# A Nanobody Against the Globin of Blepharisma stoltei

The target was the globin of Blepharisma stoltei.

Target sequence: MLYRYGNIEFWNHAIVILHEKLRSDPTLRHYFERRTPSEVQSINFAILKAGLGYADDNYEEVLKYAHQDRGITQDHMTRFITYLRQTLYEVGIEPEDINIIIGRISEYTPYIVDE

Starting nanobody, numbered sequentially along the chain: QVQLVESGGGLVQAGGSLRLSCTASGRTSSIRTMAWFRQAPGKEREFLATVHLVVDSTYYMDSVKGRFTISRDKGKNTVYLQMDSLKPEDTAVYYCTAIGPDPDDEKYWGQGTQVTVSS

In silico complex, binder last:
């Protein structure tokens, strides 16, 4: 098991990779390309924070307010999860830990998707 | 299938430097990440450093940060590990690894190259 899961530099490395995948998908690019690098990093870090189990306060409502009326579909969320899974694998996270992280994030889908 | 070949290991005095190379061949087009590990006798493999080949982002374990530098040759599937300020504790077999984007694919490992640091 890799000790680096709690290391901020490690997750900054992972976020750079995830951001490139998101910007390269024409379906998702619009949500990320017009934001500053800092804004995109904050969004991606907040999602990773949820996946690591650090989101203990009423985070569902926070996500709902942040994402409502943005036209986010199930297809968008599925694509995002696919890229996140790929990113976690590419940075060397063990498959079992990937499944835990993905499982946590996927539970927030109803609060993100408009449909 | 991907094959990884490490080279550049050897015997060096404490305080010295070595540069390791790892070249990937075969079905290399989907390789996304290459990394260095090491294993001293009787110990578990230890992650050292990684580079993502698409975005060029790097990450280092604290134990080698500032002494080791991972880099790549962009025109080839080759990564390097420049090791400076070597210590006897760095004595180990050094392994290169490669992985792609698909979690169902195997992680590839080289055969390793011995680094021995004498005091």
């Amino acid at each position: 098991m890799l000790y680096r899961y709690g290391n901020i530099e490690f997750w900054n490395h992972a976020i750079v990779i995830l951001h490139e995948k998101l910007r390269s998908d024409p379906t998702l690019r619009h949500y990320f390309e017009r934001r500053t690098p800092s804004e995109v990093q904050s969004i991606n870090f907040a999602i990773l924070k949820a996946g690591l189990g650090y989101a203990d306060d009423n985070y569902e409502e926070v996500l709902k307010y942040a994402h409502q009326d943005r036209g986010i579909t199930q297809d968008h969320m599925t694509r995002f999860i696919t890229y996140l899974r790929q990113t976690l694998y590419e940075v060397g996270i063990e498959p079992e830990d990937i499944n835990i992280i993905i499982g946590r994030i996927s539970e927030y889908t109803p609060y993100i998707v408009d449909e | 299938q991907v094959q990884l070949v490490e080279s550049g290991g050897g015997l060096v005095q404490a305080g010295g430097s070595l540069r390791l190379s790892c070249t990937a061949s075969g079905r290399t087009s989907s390789i996304r990440t290459m990394a260095w590990f090491r294993q001293a006798p009787g110990k578990e493999r230890e992650f050292l450093a990684t580079v993502h080949l698409v975005v060029d982002s790097t990450y280092y374990m604290d134990s080698v940060k500032g002494r080791f530098t991972i880099s790549r040759d962009k025109g080839k599937n080759t990564v390097y590990l420049q090791m400076d300020s070597l210590k006897p504790e760095d004595t180990a077999v050094y392994y290169c690894t490669a992985i792609g984007p698909d979690p169902d694919d195997e992680k590839y490992w080289g055969q390793g190259t011995q680094v021995t640091v004498s005091s």

Every structure and effect on binding described here was a prediction model's estimate, plausible perhaps, but never measured.

## Round 1: P101→S

The mutation P101→S in CDR3 was superior to the starting design by the score and gave the new incumbent. Proline had rested against target Q86, whereas serine only grazed target Y89 and E90. These contacts did not explain the gain, though removing the proline ring may have let the loop relax.

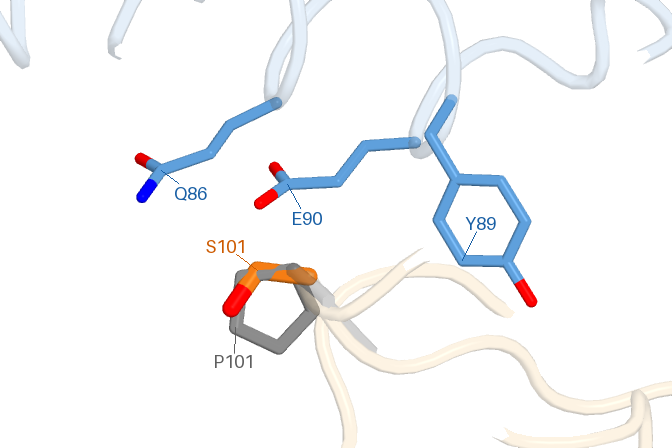
P101→S beside target Q86, Y89 and E90, with the old side chain gray, the new one orange and target residues blue. Dashes in these pictures mark polar contacts in a single prediction; some don't hold up in repeat predictions, and the text doesn't count them.

## Round 2: Y59→T and P103→F

Together, Y59→T in CDR2 and P103→F in CDR3 were computed to be unfavorable and were dropped. Threonine kept tyrosine's packing with target F10 and H13 and hydrogen-bonded to the F10 backbone, but lost target E9. Binder F103 added target R85 to the existing Y89 contact, while binder V55 left target V16. The missing ring at 59 may have mattered, but the two effects could not be separated.

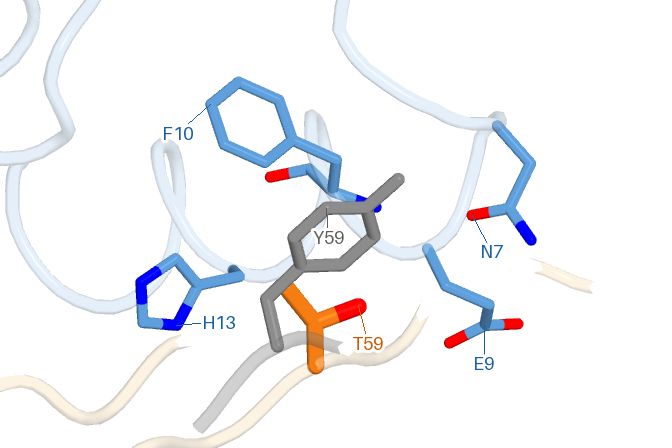
Y59→T with target N7, E9, F10 and H13.

## Round 3: R32→N and H52→N

Pairing R32→N in CDR1 with H52→N in CDR2 was far inferior by the score. Binder R32 had lain against target E90, and binder H52 had hydrogen-bonded to that glutamate while touching target I17. The variant could not be placed reliably, perhaps because the shorter side chains no longer secured this patch.

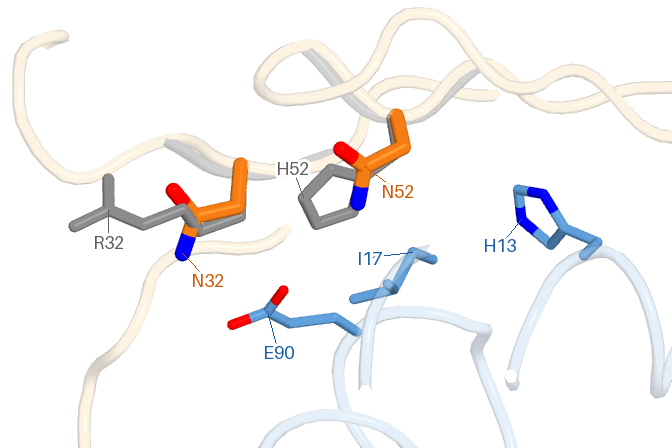
R32→N and H52→N, overlaid on the earlier pose, with target H13, I17 and E90.

## Round 4: S57→A and P103→F

S57→A in CDR2, combined with P103→F, scored as inferior to the incumbent. Alanine lacked the hydroxyl that had bonded to target H13, and it merely brushed target H13, V16 and I17. Binder F103 spread over target R85, Q86 and Y89, but this wider contact did not yield a net gain.

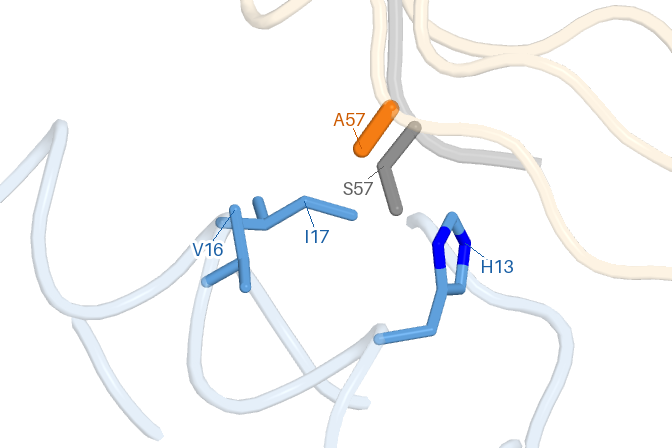
S57→A with target H13, V16 and I17.

## Round 5: Y59→F and E106→V

Y59→F with the CDR3 mutation E106→V was computed to be favorable, and both joined S101 in the incumbent. Phenylalanine retained the ring's contacts with target E9, F10 and H13 and added R4 and N7. Binder E106 had scarcely reached target Y89, and valine made no lasting contact. Binder D62 also ceased to sit near the like charge of target E9. Better ring packing or less repulsion from an acidic site could each have contributed.

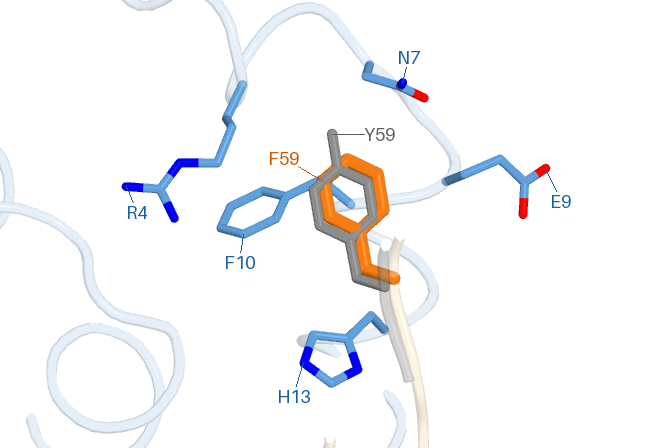
Y59→F with target R4, N7, E9, F10 and H13.

## Round 6: D102→N

D102→N in CDR3 left the score essentially unchanged and was not kept. A glancing contact with target Y89 became a backbone hydrogen bond, without evident benefit.

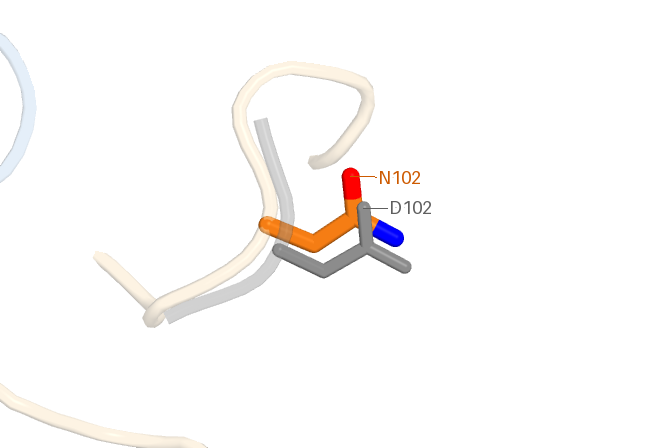
D102→N, with no target residue near enough to draw.

## Round 7: D102→Q

D102→Q was computed to be neutral, so the incumbent kept aspartate. Glutamine also gave a backbone hydrogen bond to target Y89. The two amides suggested that neither charge nor a little extra length mattered much here.

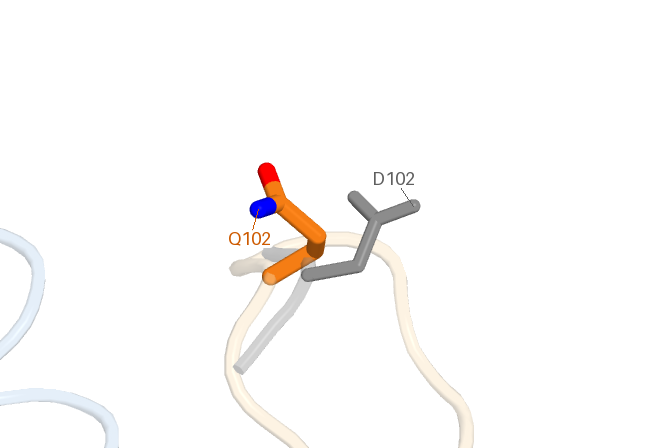
D102→Q, with no target residue within drawing range.

## Round 8: H52→L

H52→L was computed to be strongly unfavorable, and no dependable pose emerged. Leucine might have supplied a nonpolar surface for target I17, but it could not reproduce histidine's hydrogen bond to target E90, a likely reason for the decline.

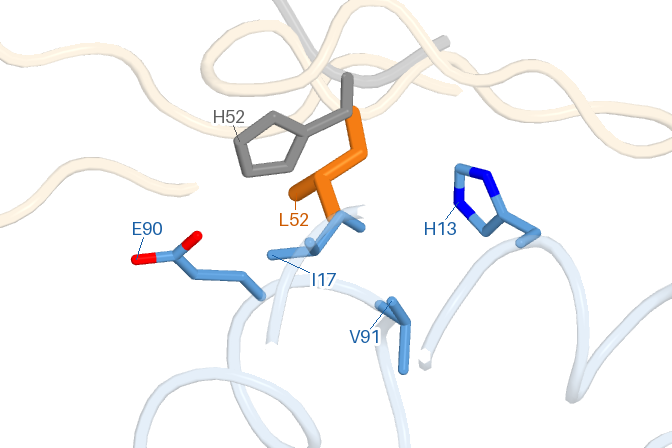
H52→L, overlaid on the earlier pose, with target H13, I17, E90 and V91.

## Round 9: T33→Q

By the score, T33→Q in CDR1 was far inferior. Threonine had hydrogen-bonded to the backbone of target E90, whereas glutamine simply leaned on that residue. A backbone partner has little freedom to adjust, so the longer side chain probably could not meet it at the required distance and angle.

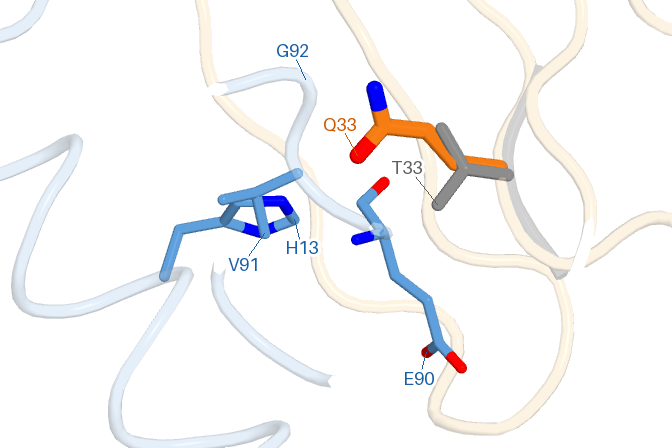
T33→Q with target H13, E90, V91 and G92.

## Round 10: F59→E and I99→Q

The combination of F59→E and the CDR3 mutation I99→Q was computed to be highly unfavorable. Binder F59 had covered target R4, N7, E9, F10 and H13, and binder I99 had met target Y89. With both made polar, the complex had no trustworthy arrangement. Lost nonpolar packing and a new carboxylate near target E9 were plausible causes.

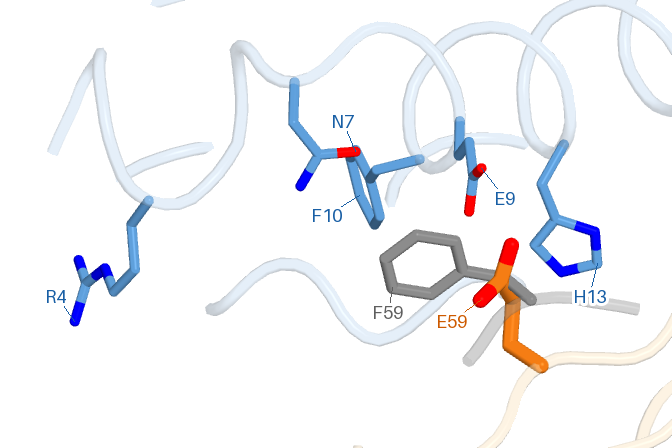
F59→E with target R4, N7, E9, F10 and H13.

## Round 11: F59→L

F59→L proved inferior by the score. Leucine held on to target E9, F10 and H13 but missed R4 and N7, and binder D62 again approached target E9. Hydrophobicity alone apparently could not replace a broad, flat ring.

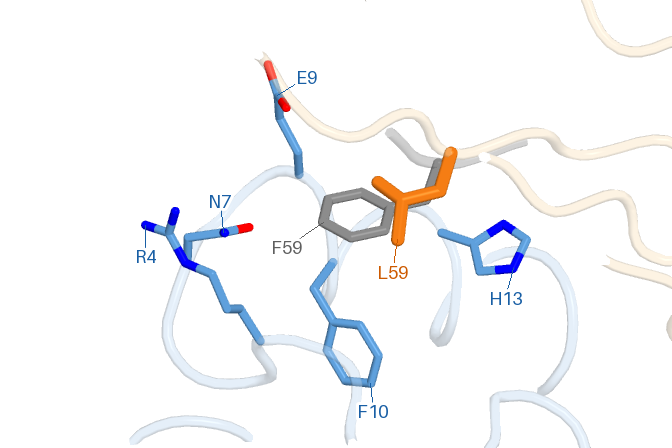
F59→L with target R4, N7, E9, F10 and H13.

## Round 12: H52→N and P103→F

H52→N with P103→F scored as greatly inferior, and the binder's placement became uncertain. Binder P103 had only skimmed target Y89, whereas H52 had engaged target I17 and E90. Given round 8, losing histidine was the likelier cause, although F103 may have contributed.

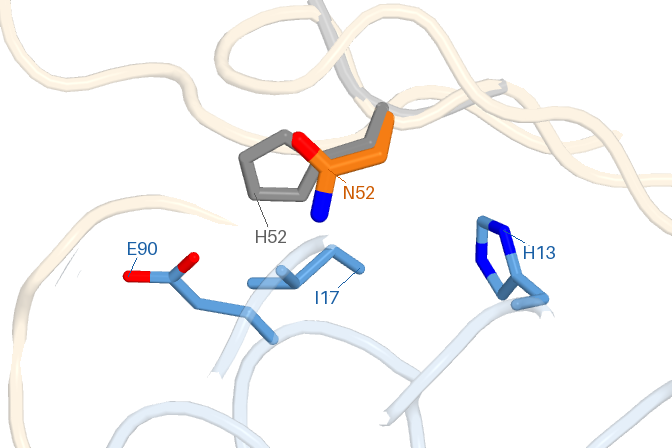
H52→N, overlaid on the earlier pose, with target H13, I17 and E90.

## Round 13: S57→Y and P103→T

Introducing S57→Y and P103→T was computed to be very unfavorable, leaving no reliable pose. Binder S57 had bonded to target H13 and touched V16, while P103 had been peripheral. Tyrosine may have been too bulky for serine's place, but neither mutation was tested alone.

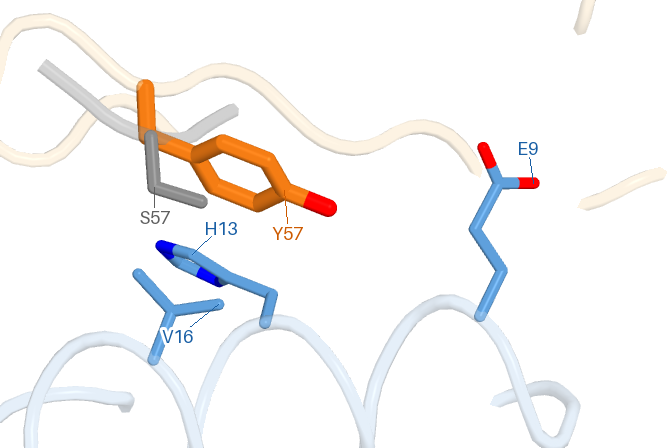
S57→Y with target E9, H13 and V16.

## Round 14: R32→K

R32→K was about level with the incumbent by the score and was not adopted. Lysine lay against target E90 as arginine had, and binder S101 gained contact with the same residue. Either long, positive side chain seemed to suit this acidic neighbor.

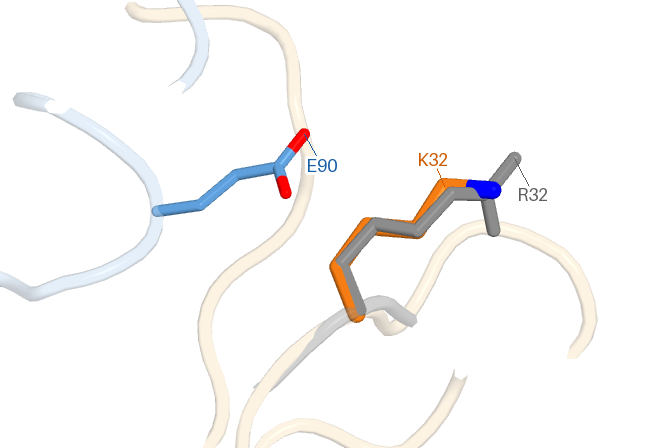
R32→K with target E90.

## Round 15: T50→L

The CDR2 mutation T50→L was far inferior by the score. Leucine still touched target H13, but binder V55 lost target I17 and binder S57 lost target V16. The larger side chain may have propped the loop away from the target helix.

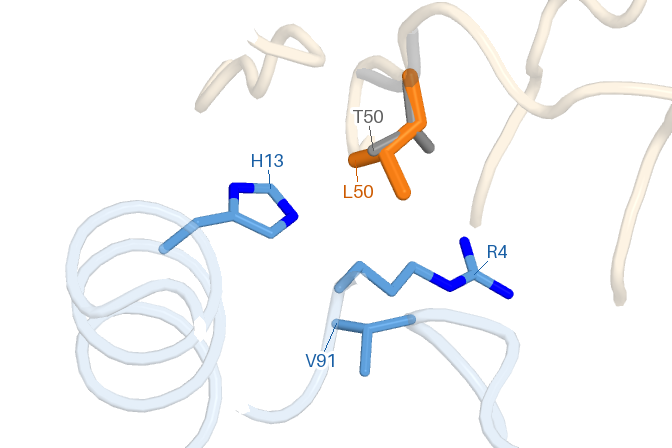
T50→L with target R4, H13 and V91.

## Round 16: H52→F

H52→F was computed to be severely unfavorable and yielded no credible pose. Phenylalanine preserved an aromatic ring but lacked the nitrogens for bonding to target E90. Since leucine and the asparagine variants had also fared badly, the position seemed to need histidine's combination of shape and polarity.

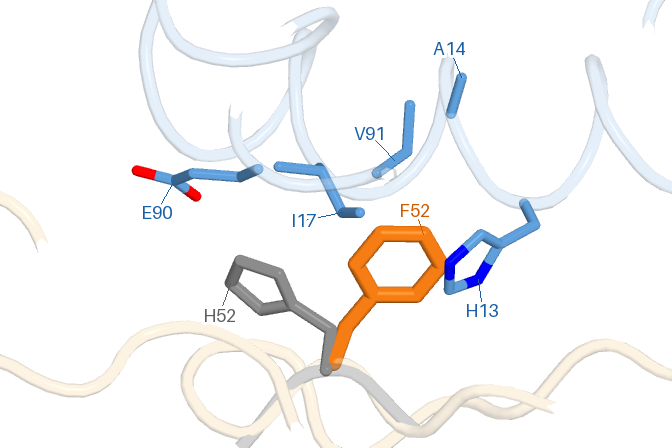
H52→F, overlaid on the earlier pose, with target H13, A14, I17, E90 and V91.

## Round 17: I99→Y and V106→G

I99→Y together with V106→G was superior by the score, and both entered the incumbent. Tyrosine kept isoleucine's contact with target Y89, extended onto E90, and hydrogen-bonded to the backbone of target E90 and G92. Glycine just reached target Y89, where valine had made no steady contact.

Elsewhere in CDR3, binder S101 met target Q86 and bonded to E90, and binder K107 settled against target Y89, while binder D105 lost its backbone bond to Y89. Tyrosine's added bonds offered a direct explanation, but glycine's flexibility may also have helped the loop adjust.

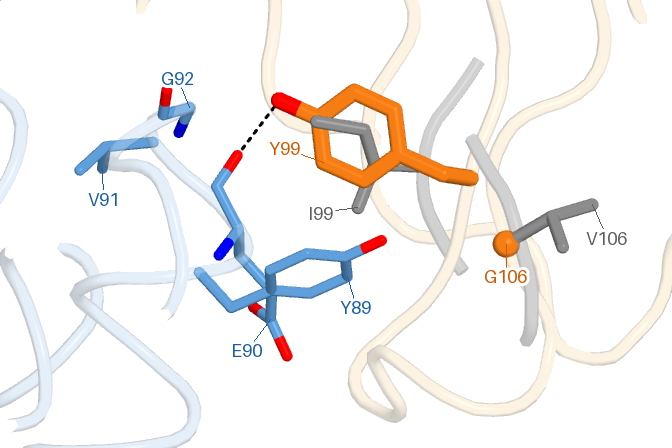
I99→Y and V106→G with target Y89, E90, V91 and G92.

## Round 18: S57→N and F59→L

S57→N plus F59→L was computed to be unfavorable. Asparagine traded serine's hydrogen bond to target H13 for contact with V16, leucine lost target N7, and binder T50 parted from H13. F59→L had already been inferior alone, so asparagine's share remained unclear.

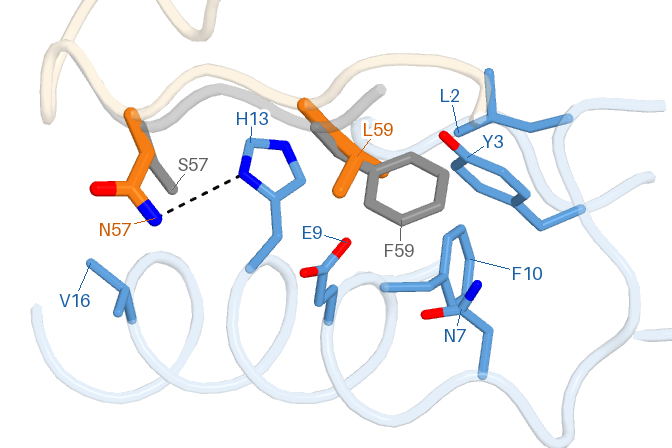
S57→N and F59→L with target N7, E9, F10, H13 and V16 among the residues drawn.

## Round 19: S101→K and K107→S

The CDR3 pair S101→K and K107→S was far inferior by the score and was discarded. Despite its complementary charge, binder K101 hardly reached target E90, giving up serine's hydrogen bond there and its contact with target Q86. Binder S107 retained little contact with target Y89. Binder Y99 also lost both bonds to the target backbone, suggesting a wider disturbance that a new backbone bond between binder G106 and target Y89 could not offset.

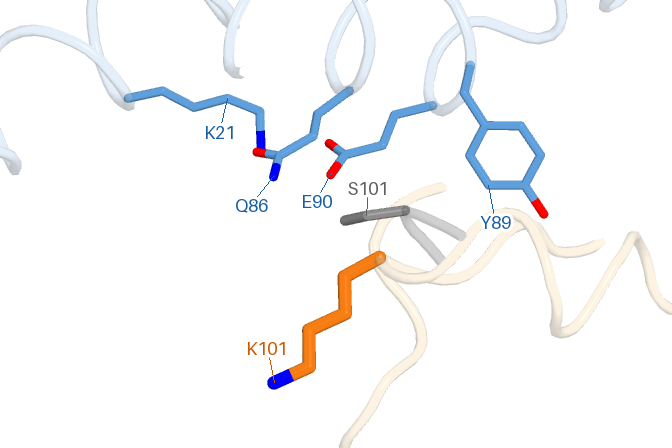
S101→K with target K21, Q86, Y89 and E90.

## The resulting design and the target's preferences

The best design came from round 17. It carried Y59→F, I99→Y, P101→S and E106→G, was far superior to the start by the score, and had a confidently predicted interface.

Final sequence: QVQLVESGGGLVQAGGSLRLSCTASGRTSSIRTMAWFRQAPGKEREFLATVHLVVDSTFYMDSVKGRFTISRDKGKNTVYLQMDSLKPEDTAVYYCTAYGSDPDDGKYWGQGTQVTVSS

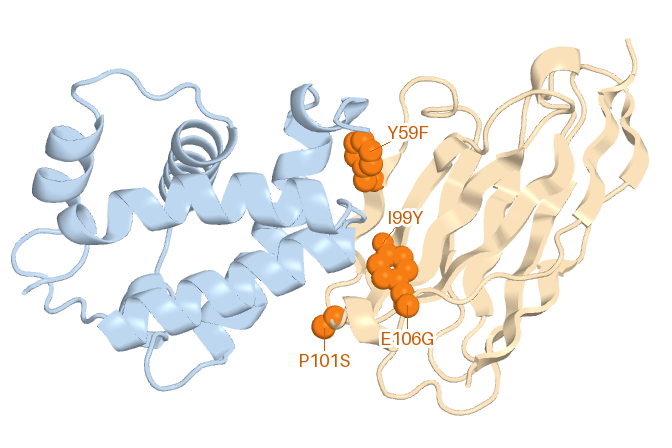
The whole final complex, with the target pale blue, the binder pale orange and side chains that differ from the start as orange spheres.

The predictions favored a binder that held two neighboring patches. On the first, target N7, E9, F10 and H13 were best served by phenylalanine at binder position 59, with small hydroxyl-bearing T50 and S57 beside target H13. Binder V55 covered target V16, I17 and E20. In the framework, F47 met target R4, M61 met target Y3, and K65 formed a salt bridge with target E9, although these positions and V55 were never varied.

On the second patch, around target Y89 and E90, the predictions favored histidine at binder position 52, threonine at 33, and arginine or lysine at 32. In CDR3 they favored the combination of Y99, S101, G106 and K107, while position 102 tolerated either amide.

They disfavored replacing binder H52, enlarging T33 or T50, and removing the ring at 59. On evidence from paired mutations only, they also disfavored replacing S57 or P103, or introducing K101 with S107. Throughout, preserving well-placed hydrogen bonds and a close fit appeared to matter more for predicted binding than simply adding contacts.